The target is a type II toxin-antitoxin system HicB family antitoxin: MNNLMNYKGFTAKIEFSADDNVFVGRLIGIDDIVMFEAETVEGLNNALQEAVDFHIEVCAKTGKKVKKSYSGKLLFRLPDKLHAAIAEAAARHGKSINEWGREIFETAVKK

The starting antibody Fv, with VH and VL each numbered sequentially: VH: QVQLVQSGAEVKKPGASVKVSCKAFGYEFRTHFIHWVRQAPGQGLEWVGWILRFPHRTNYAQKFQGRVTMTRDTSISTAYMELSRLRSDDTAVYYCARMDMSKRKFDIWGQGTMVTVSS VL: DIQMTQSPSSVSASVGDRVTIACRASESGDIYLNWYQQRPGKAPQLLIYATVILSSGVPSRFSGSGSGTDFTLTINSLQPEDFATYYCQQNNLKSGTFGGGTKLEIK

Computed backbone of the complex, before any changes:
């Protein structure tokens, strides 16, 4: 993952907009769309903090959960050949597709 | 003082196009997005669309898809809305408003531009 | 597109009354709902943003509440200057759909 910032347990993805000559951030891992912007690195850090603090305040006042609720279930649409290859690979490791896939995802998210 | 100043009233025939301008004063134009709303006589507010900064895109209401184009020129702090293939039911006051991205408030509105479409 | 259903379409009330205006979204999601006041012949004015936050200069008799799909604007002690039309707006950065409006008439 590129250009990430963190504040109070929230993660923001940062991009530079050359057309507008600004940094633009958005929070990931939440249901609402929360975005912010700044022209400098210092301003970007301040904007992140303000956006997160505001979102927390609004969630508290309305009773909404601050972060997204996750079921732990995912559905993928895959090409037939890849599906077959995944099933075979999981079997070679003595695991269900779910068990083997979970281990792969656990490794991938730590990087 | 922070304000948005819109172009003057327009009278158009059906099938024509109109381009309304919205010039910003008193703030950094680059820091806010521009939202367009219309109101037909005696009717409620209707969202037309907005031009966002990130990912540098426009979003249009479905009924205007294919007929509206929103643009901006940061060098002169001006946003534009162009509506083509005008019909009589496009007669309305057209407003621009600025939007703060993180709080999504529309705190400053233009004065409105009356567009009249008649034969 | 999200649909915003606003009720009532009009209400008549006396000075000092408590008035409640409801707004319902067709789908749950975004906490960023705004309320506007519009006087005849003028541009809308922001009252409340993010469901619950009063805009600068708005009297404290105005308040907002709600979550999910159901949102409410409340005026706790109606004043003569509150005669106007009120609109809700959902703003999820994809669309900015308005409710149909509520005309408040003061006896």
């Amino acid at each position: 993952m590129n250009n990430l910032m963190n504040y109070k347990g929230f993660t923001a993805k940062i991009e530079f907009s050359a057309d507008d000559n600004v940094f633009v951030g958005r929070l990931i891992g939440i249901d609402d769309i929360v975005m912010f912007e700044a022209e400098t690195v210092e301003g970007l850090n301040n904007a992140l903090q303000e956006a997160v603090d505001f979102h927390i305040e609004v969630c508290a006042k309305t009773g909404k959960k601050v972060k997204k609720s996750y079921s732990g279930k995912l559905l993928f649409r895959l090409p037939d050949k890849l599906h077959a290859a995944i099933a075979e690979a999981a079997a070679r490791h003595g695991k269900s597709i779910n068990e083997w896939g979970r281990e792969i995802f656990e490794t991938a998210v730590k990087k | 003082q922070v304000q948005l100043v819109q172009s003057g009233a327009e009278v158009k025939k059906p099938g024509a196009s109109v381009k309304v301008s919205c010039k910003a004063f008193g703030y950094e134009f680059r820091t806010h997005f521009i939202h367009w709303v219309r109101q037909a006589p005696g009717q409620g507010l209707e969202w037309v669309g907005w031009i966002l900064r990130f990912p540098h895109r426009t979003n249009y209401a479905q009924k205007f898809q294919g007929r509206v184009t929103m643009t901006r020129d940061t060098s002169i702090s001006t946003a534009y809305m162009e509506l083509s293939r005008l019909r009589s039911d496009d007669t309305a006051v057209y407003y621009c408003a600025r939007m703060d991205m993180s709080k999504r408030k529309f705190d400053i509105w233009g004065q409105g531009t009356m567009v009249t479409v008649s034969s | 597109d999200i649909q915003m259903t606003q009720s009532p379409s009009s209400v008549s009330a006396s000075v000092g009354d408590r008035v409640t205006i409801a707004c319902r979204a067709s789908e749950s999601g975004d906490i960023y709902l705004n309320w506007y006041q519009q006087r005849p012949g003028k541009a809308p004015q922001l009252l409340i943003y993010a469901t619950v936050i009063l805009s600068s200069g708005v009297p404290s008799r105005f308040s907002g509440s709600g979550s999910g799909t159901d949102f409410t604007l409340t005026i706790n002690s109606l004043q003569p200057e509150d005669f106007a039309t009120y609109y809700c707006q959902q703003n999820n950065l994809k669309s900015g759909t308005f409710g149909g409006g509520t005309k408040l008439e003061i006896k």

All structures and binding effects described here are predicted by computation, and none has been measured.

VL A50I ranks far worse than the starting design. The original alanine, in CDR-L2, sits against F54 and V58 on a target helix. Isoleucine may be too bulky for that space, but the variant yields no reliable model of the complex to confirm it.

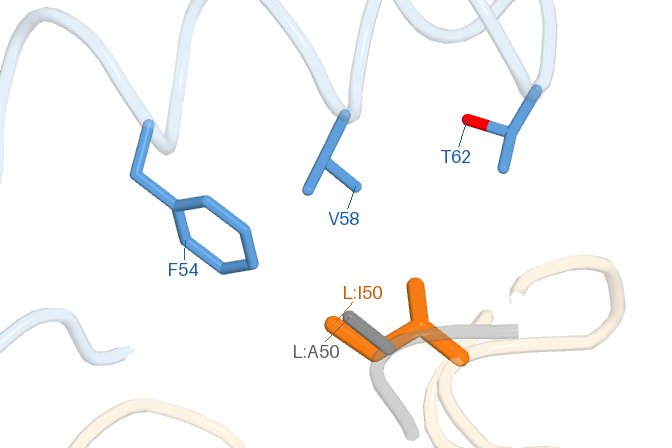
VL A50I beside target F54, V58 and T62, with the old side chain gray, the new one orange and target residues blue. These views use one predicted model apiece and draw its polar contacts as dashes; a bond that most other predictions lack is treated as absent in the text.

VL I53F ranks better and becomes the best design so far. Isoleucine at this CDR-L2 position reaches only target F54, whereas phenylalanine also lies against E57, V58 and K61. The broad ring probably helps by covering more of the helix, including the nonpolar stems of its charged side chains.

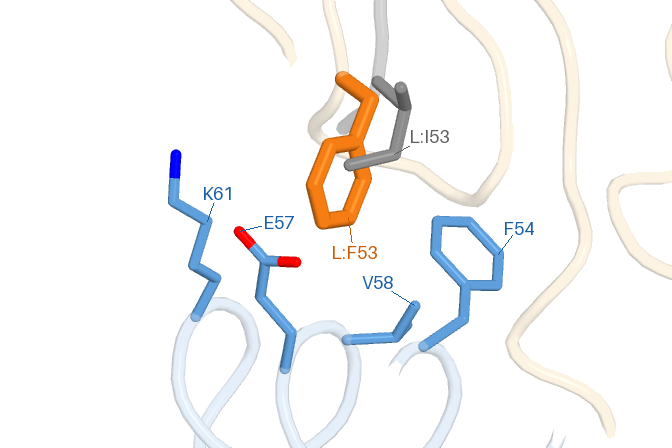
VL I53F with target F54, E57, V58 and K61.

VH F54M + VL G29A ranks worse. In CDR-H2, phenylalanine rests on target D20, while methionine only grazes D20 and E39. In CDR-L1, alanine loses glycine's backbone hydrogen bond to target K64, and nearby VL Y32 loses its hold on target F54 and H55. Either edit could be responsible, and neither is kept.

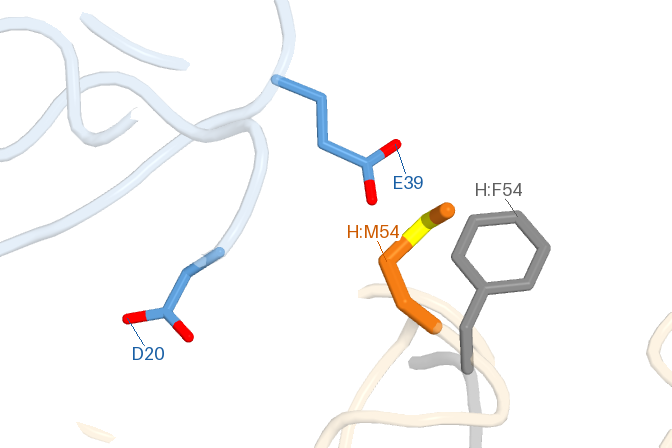
VH F54M near target D20 and E39, with the old binder overlaid on the new pose.

With VH R30Y, the design ranks worse. This CDR-H1 arginine forms a salt bridge with target E39, which tyrosine replaces with a hydrogen bond. A neutral donor is likely a poorer partner for the glutamate than a positive charge.

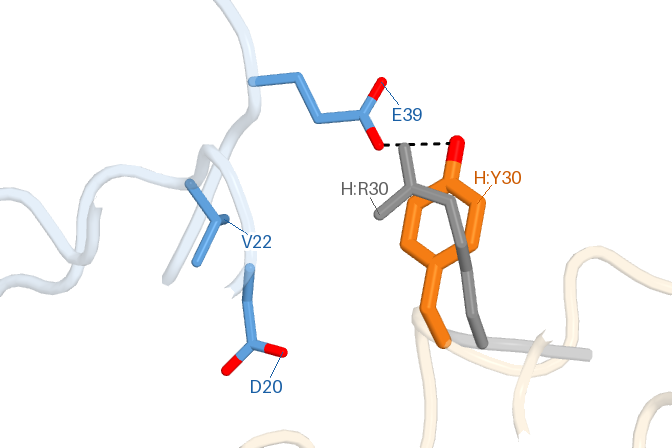
VH R30Y with target D20, V22 and E39.

VL F53V ranks worse, so phenylalanine stays. Valine keeps the contact with target F54 but cannot reach E57, V58 or K61, and gains elsewhere, including a salt bridge from VH R72 to target D20, do not compensate. Like isoleucine, it appears to cover too little of the helix.

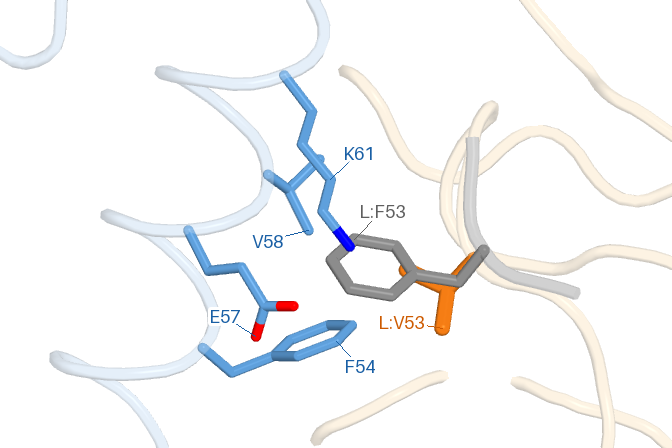
VL F53V with target F54, E57, V58 and K61.

VH F54R + VL D30G ranks better, and both edits join the best design so far. Where phenylalanine leans on target D20, arginine lies against V22 and E39 and forms salt bridges with E37 and E39. Glycine gives up the aspartate's backbone hydrogen bond to target D32, only skimming D32 and K64, but it removes a negative charge from beside that acidic residue. VL G29 also loses its bond to target K64. Both edits plausibly improve the charge match, though their contributions cannot be separated.

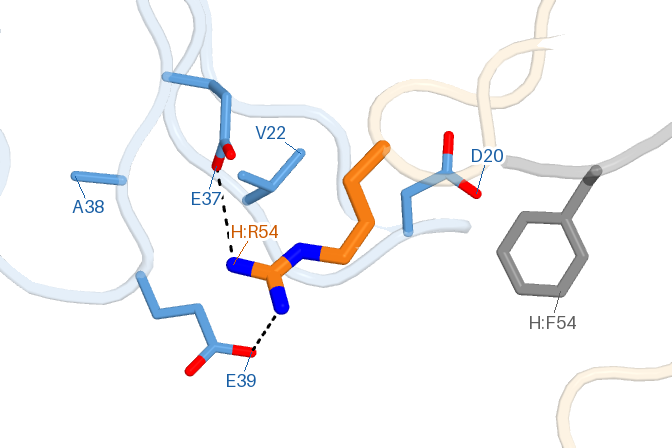
VH F54R among target D20, V22, E37, A38 and E39, with the old binder overlaid on the new pose.

The variant VH P55S + VL Y32G ranks far worse. The CDR-H2 proline touches target V24, and the CDR-L1 tyrosine nestles against target D32, F54 and H55, hydrogen bonding to the histidine. Neither replacement holds a consistent contact, so the drop may reflect lost packing at both sites.

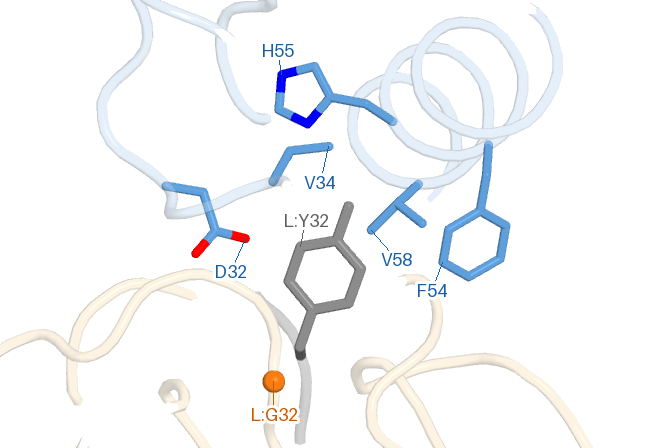
VL Y32G with target D32, V34, F54, H55 and V58.

VH S102I ranks better and is carried forward. Serine at this CDR-H3 position hardly reaches target E50 and F54, while isoleucine settles against E50, A51 and F54. The larger hydrophobic side chain probably fills space along the helix that serine leaves open.

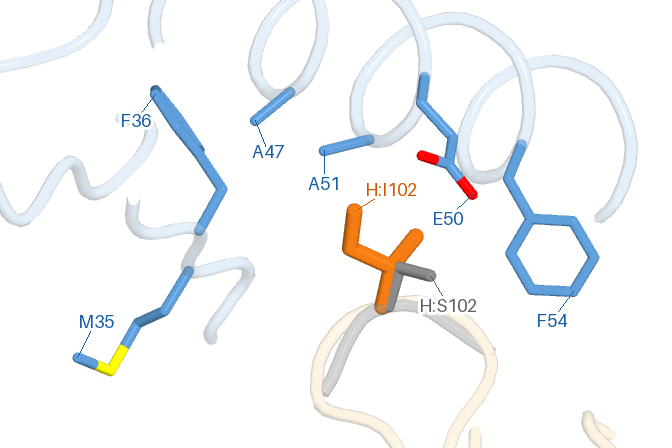
VH S102I with target M35, F36, A47, E50, A51 and F54.

VL Y32G + VL N92Y ranks far worse than the best design so far. Glycine again loses the tyrosine's contacts with target D32, F54 and H55. The new tyrosine in CDR-L3 merely brushes target I33, as asparagine does, so it seems to offer no substitute for the missing ring.

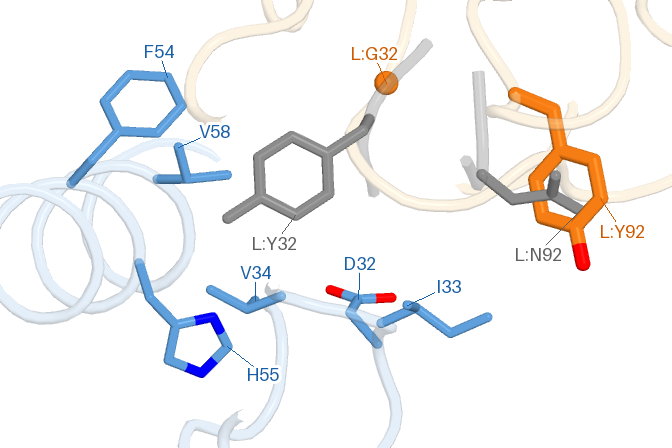
VL Y32G + VL N92Y with target D32, I33, V34, F54, H55 and V58.

For VH M101Y, the ranking is worse. Both side chains at this CDR-H3 position lie along the target strand at M35, F36 and E37, and tyrosine even adds a hydrogen bond to E37. The contacts do not explain the result, although flexible methionine may fit the strand more easily.

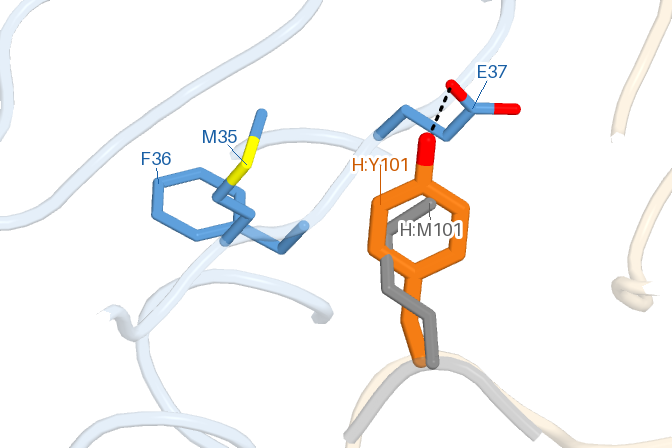
VH M101Y with target M35, F36 and E37.

VL I31S ranks about the same and is not adopted. Isoleucine in CDR-L1 rests against target V58, C59 and K64. Serine trades that packing for hydrogen bonds to target D32 and K64, keeping the backbone bond to D32. The exchange may roughly balance, though several VH contacts also shift.

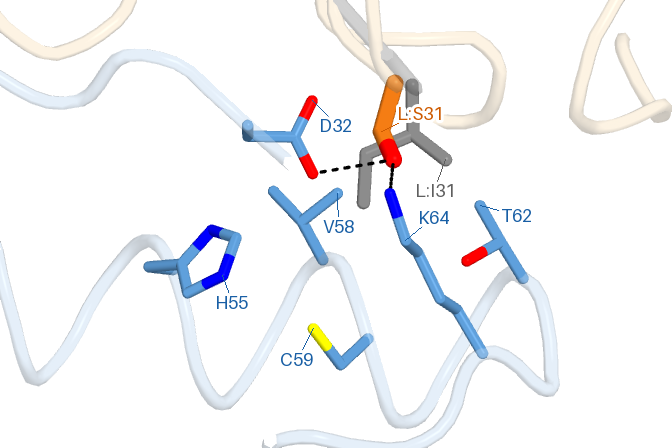
VL I31S with target D32, H55, V58, C59, T62 and K64.

VH L52T + VL Y32G ranks worse. Neither leucine nor threonine at this CDR-H2 position consistently touches the target, while glycine once more forfeits the contacts with target D32, F54 and H55. All three variants lacking this tyrosine fall back, which suggests that it matters, although it is never removed alone.

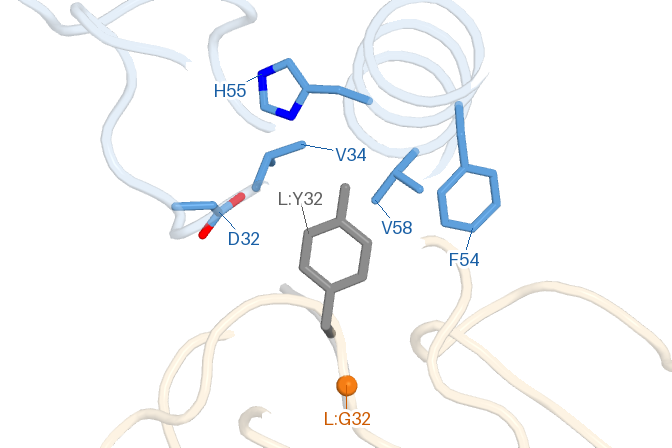
VL Y32G beside target D32, V34, F54, H55 and V58.

VL G30E leaves the ranking essentially unchanged, so glycine stays. Glycine skims target D32 and K64, whereas glutamate makes no lasting contact. It may keep its charge farther from target D32 than the original aspartate does, which would explain why an acid is tolerated here.

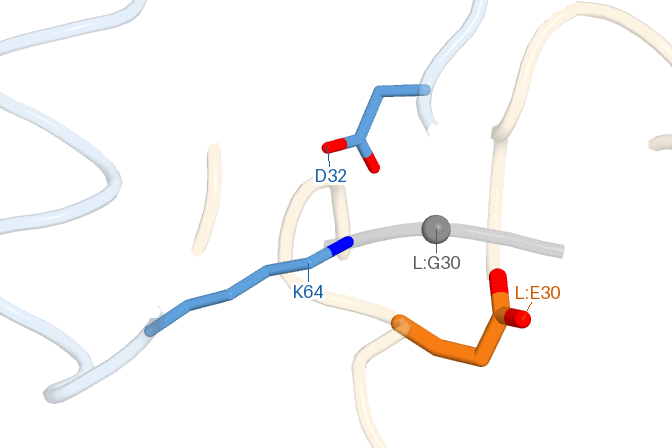
VL G30E with target D32 and K64.

With VH I102V + VL N92I, the design ranks far worse. Valine touches the same target residues as isoleucine (E50, A51 and F54), and the VL edit loses only a marginal contact with target I33. Elsewhere, VH R54 lets go of target E39 and VH P55 of target V24, while VH R53 gains salt bridges to target E37 and E39. These changes do not readily explain so large a drop, and neither edit can be singled out.

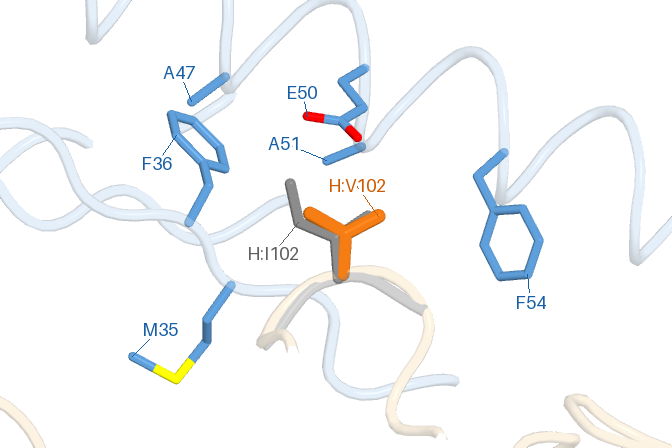
VH I102V with target M35, F36, A47, E50, A51 and F54.

VH R30K + VH R57M ranks about level with the best design so far and is not kept. VH R30 by now scarcely reaches target E39, and lysine makes a salt bridge there, but VH R54 loses its own, so the effects may cancel. In CDR-H2, methionine swaps arginine's faint contact with target M35 for a faint one with D20.

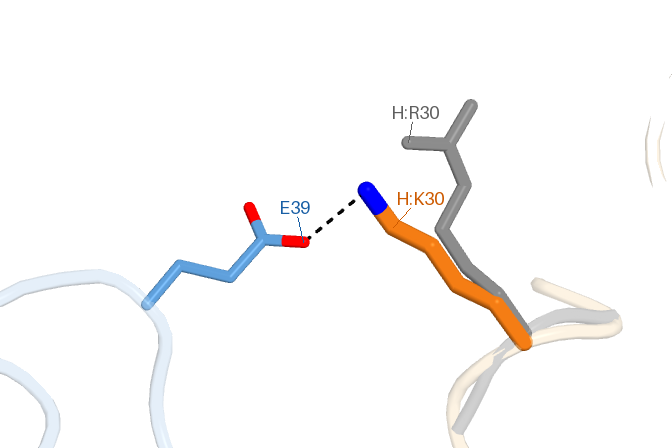
VH R30K with target E39.

The best design overall carries VH F54R + VH S102I + VL D30G + VL I53F. It ranks far better than the start, and its interface is predicted with confidence.

Its sequence is: VH: QVQLVQSGAEVKKPGASVKVSCKAFGYEFRTHFIHWVRQAPGQGLEWVGWILRRPHRTNYAQKFQGRVTMTRDTSISTAYMELSRLRSDDTAVYYCARMDMIKRKFDIWGQGTMVTVSS VL: DIQMTQSPSSVSASVGDRVTIACRASESGGIYLNWYQQRPGKAPQLLIYATVFLSSGVPSRFSGSGSGTDFTLTINSLQPEDFATYYCQQNNLKSGTFGGGTKLEIK

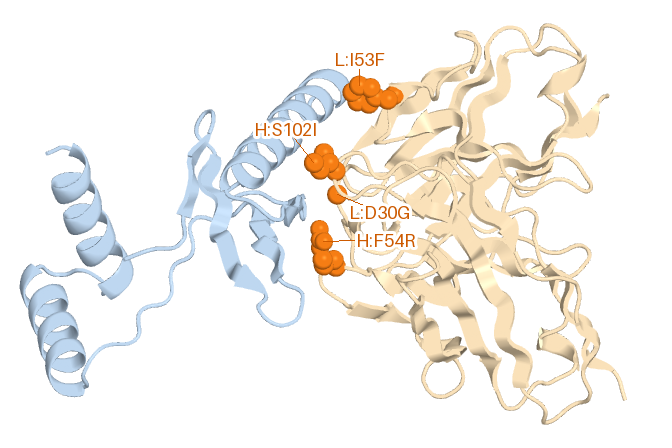
The whole final complex, with the target pale blue, the binder pale orange and side chains that differ from the start as orange spheres.

The predictions favor a binder that covers the helix around target F54 with well-fitted hydrophobic side chains: phenylalanine at VL 53, isoleucine at VH 102 and a small alanine at VL 50. Tyrosine at VL 32 probably belongs in this group, adding a hydrogen bond to target H55. Along the target strands, they favor methionine at VH 101 against M35, F36 and E37, while VH P55 covers target V22 and V24. Arginine at VH 54, facing target E37 and E39, is favored together with glycine at VL 30, although that evidence comes from a paired edit.

The changes to avoid, by these predictions, are extra bulk at VL 50, a smaller aliphatic residue at VL 53, tyrosine at VH 30 or VH 101, and combinations that strip the ring from VL 32. VL 31 is more forgiving, accepting either isoleucine's packing or serine's hydrogen bonds.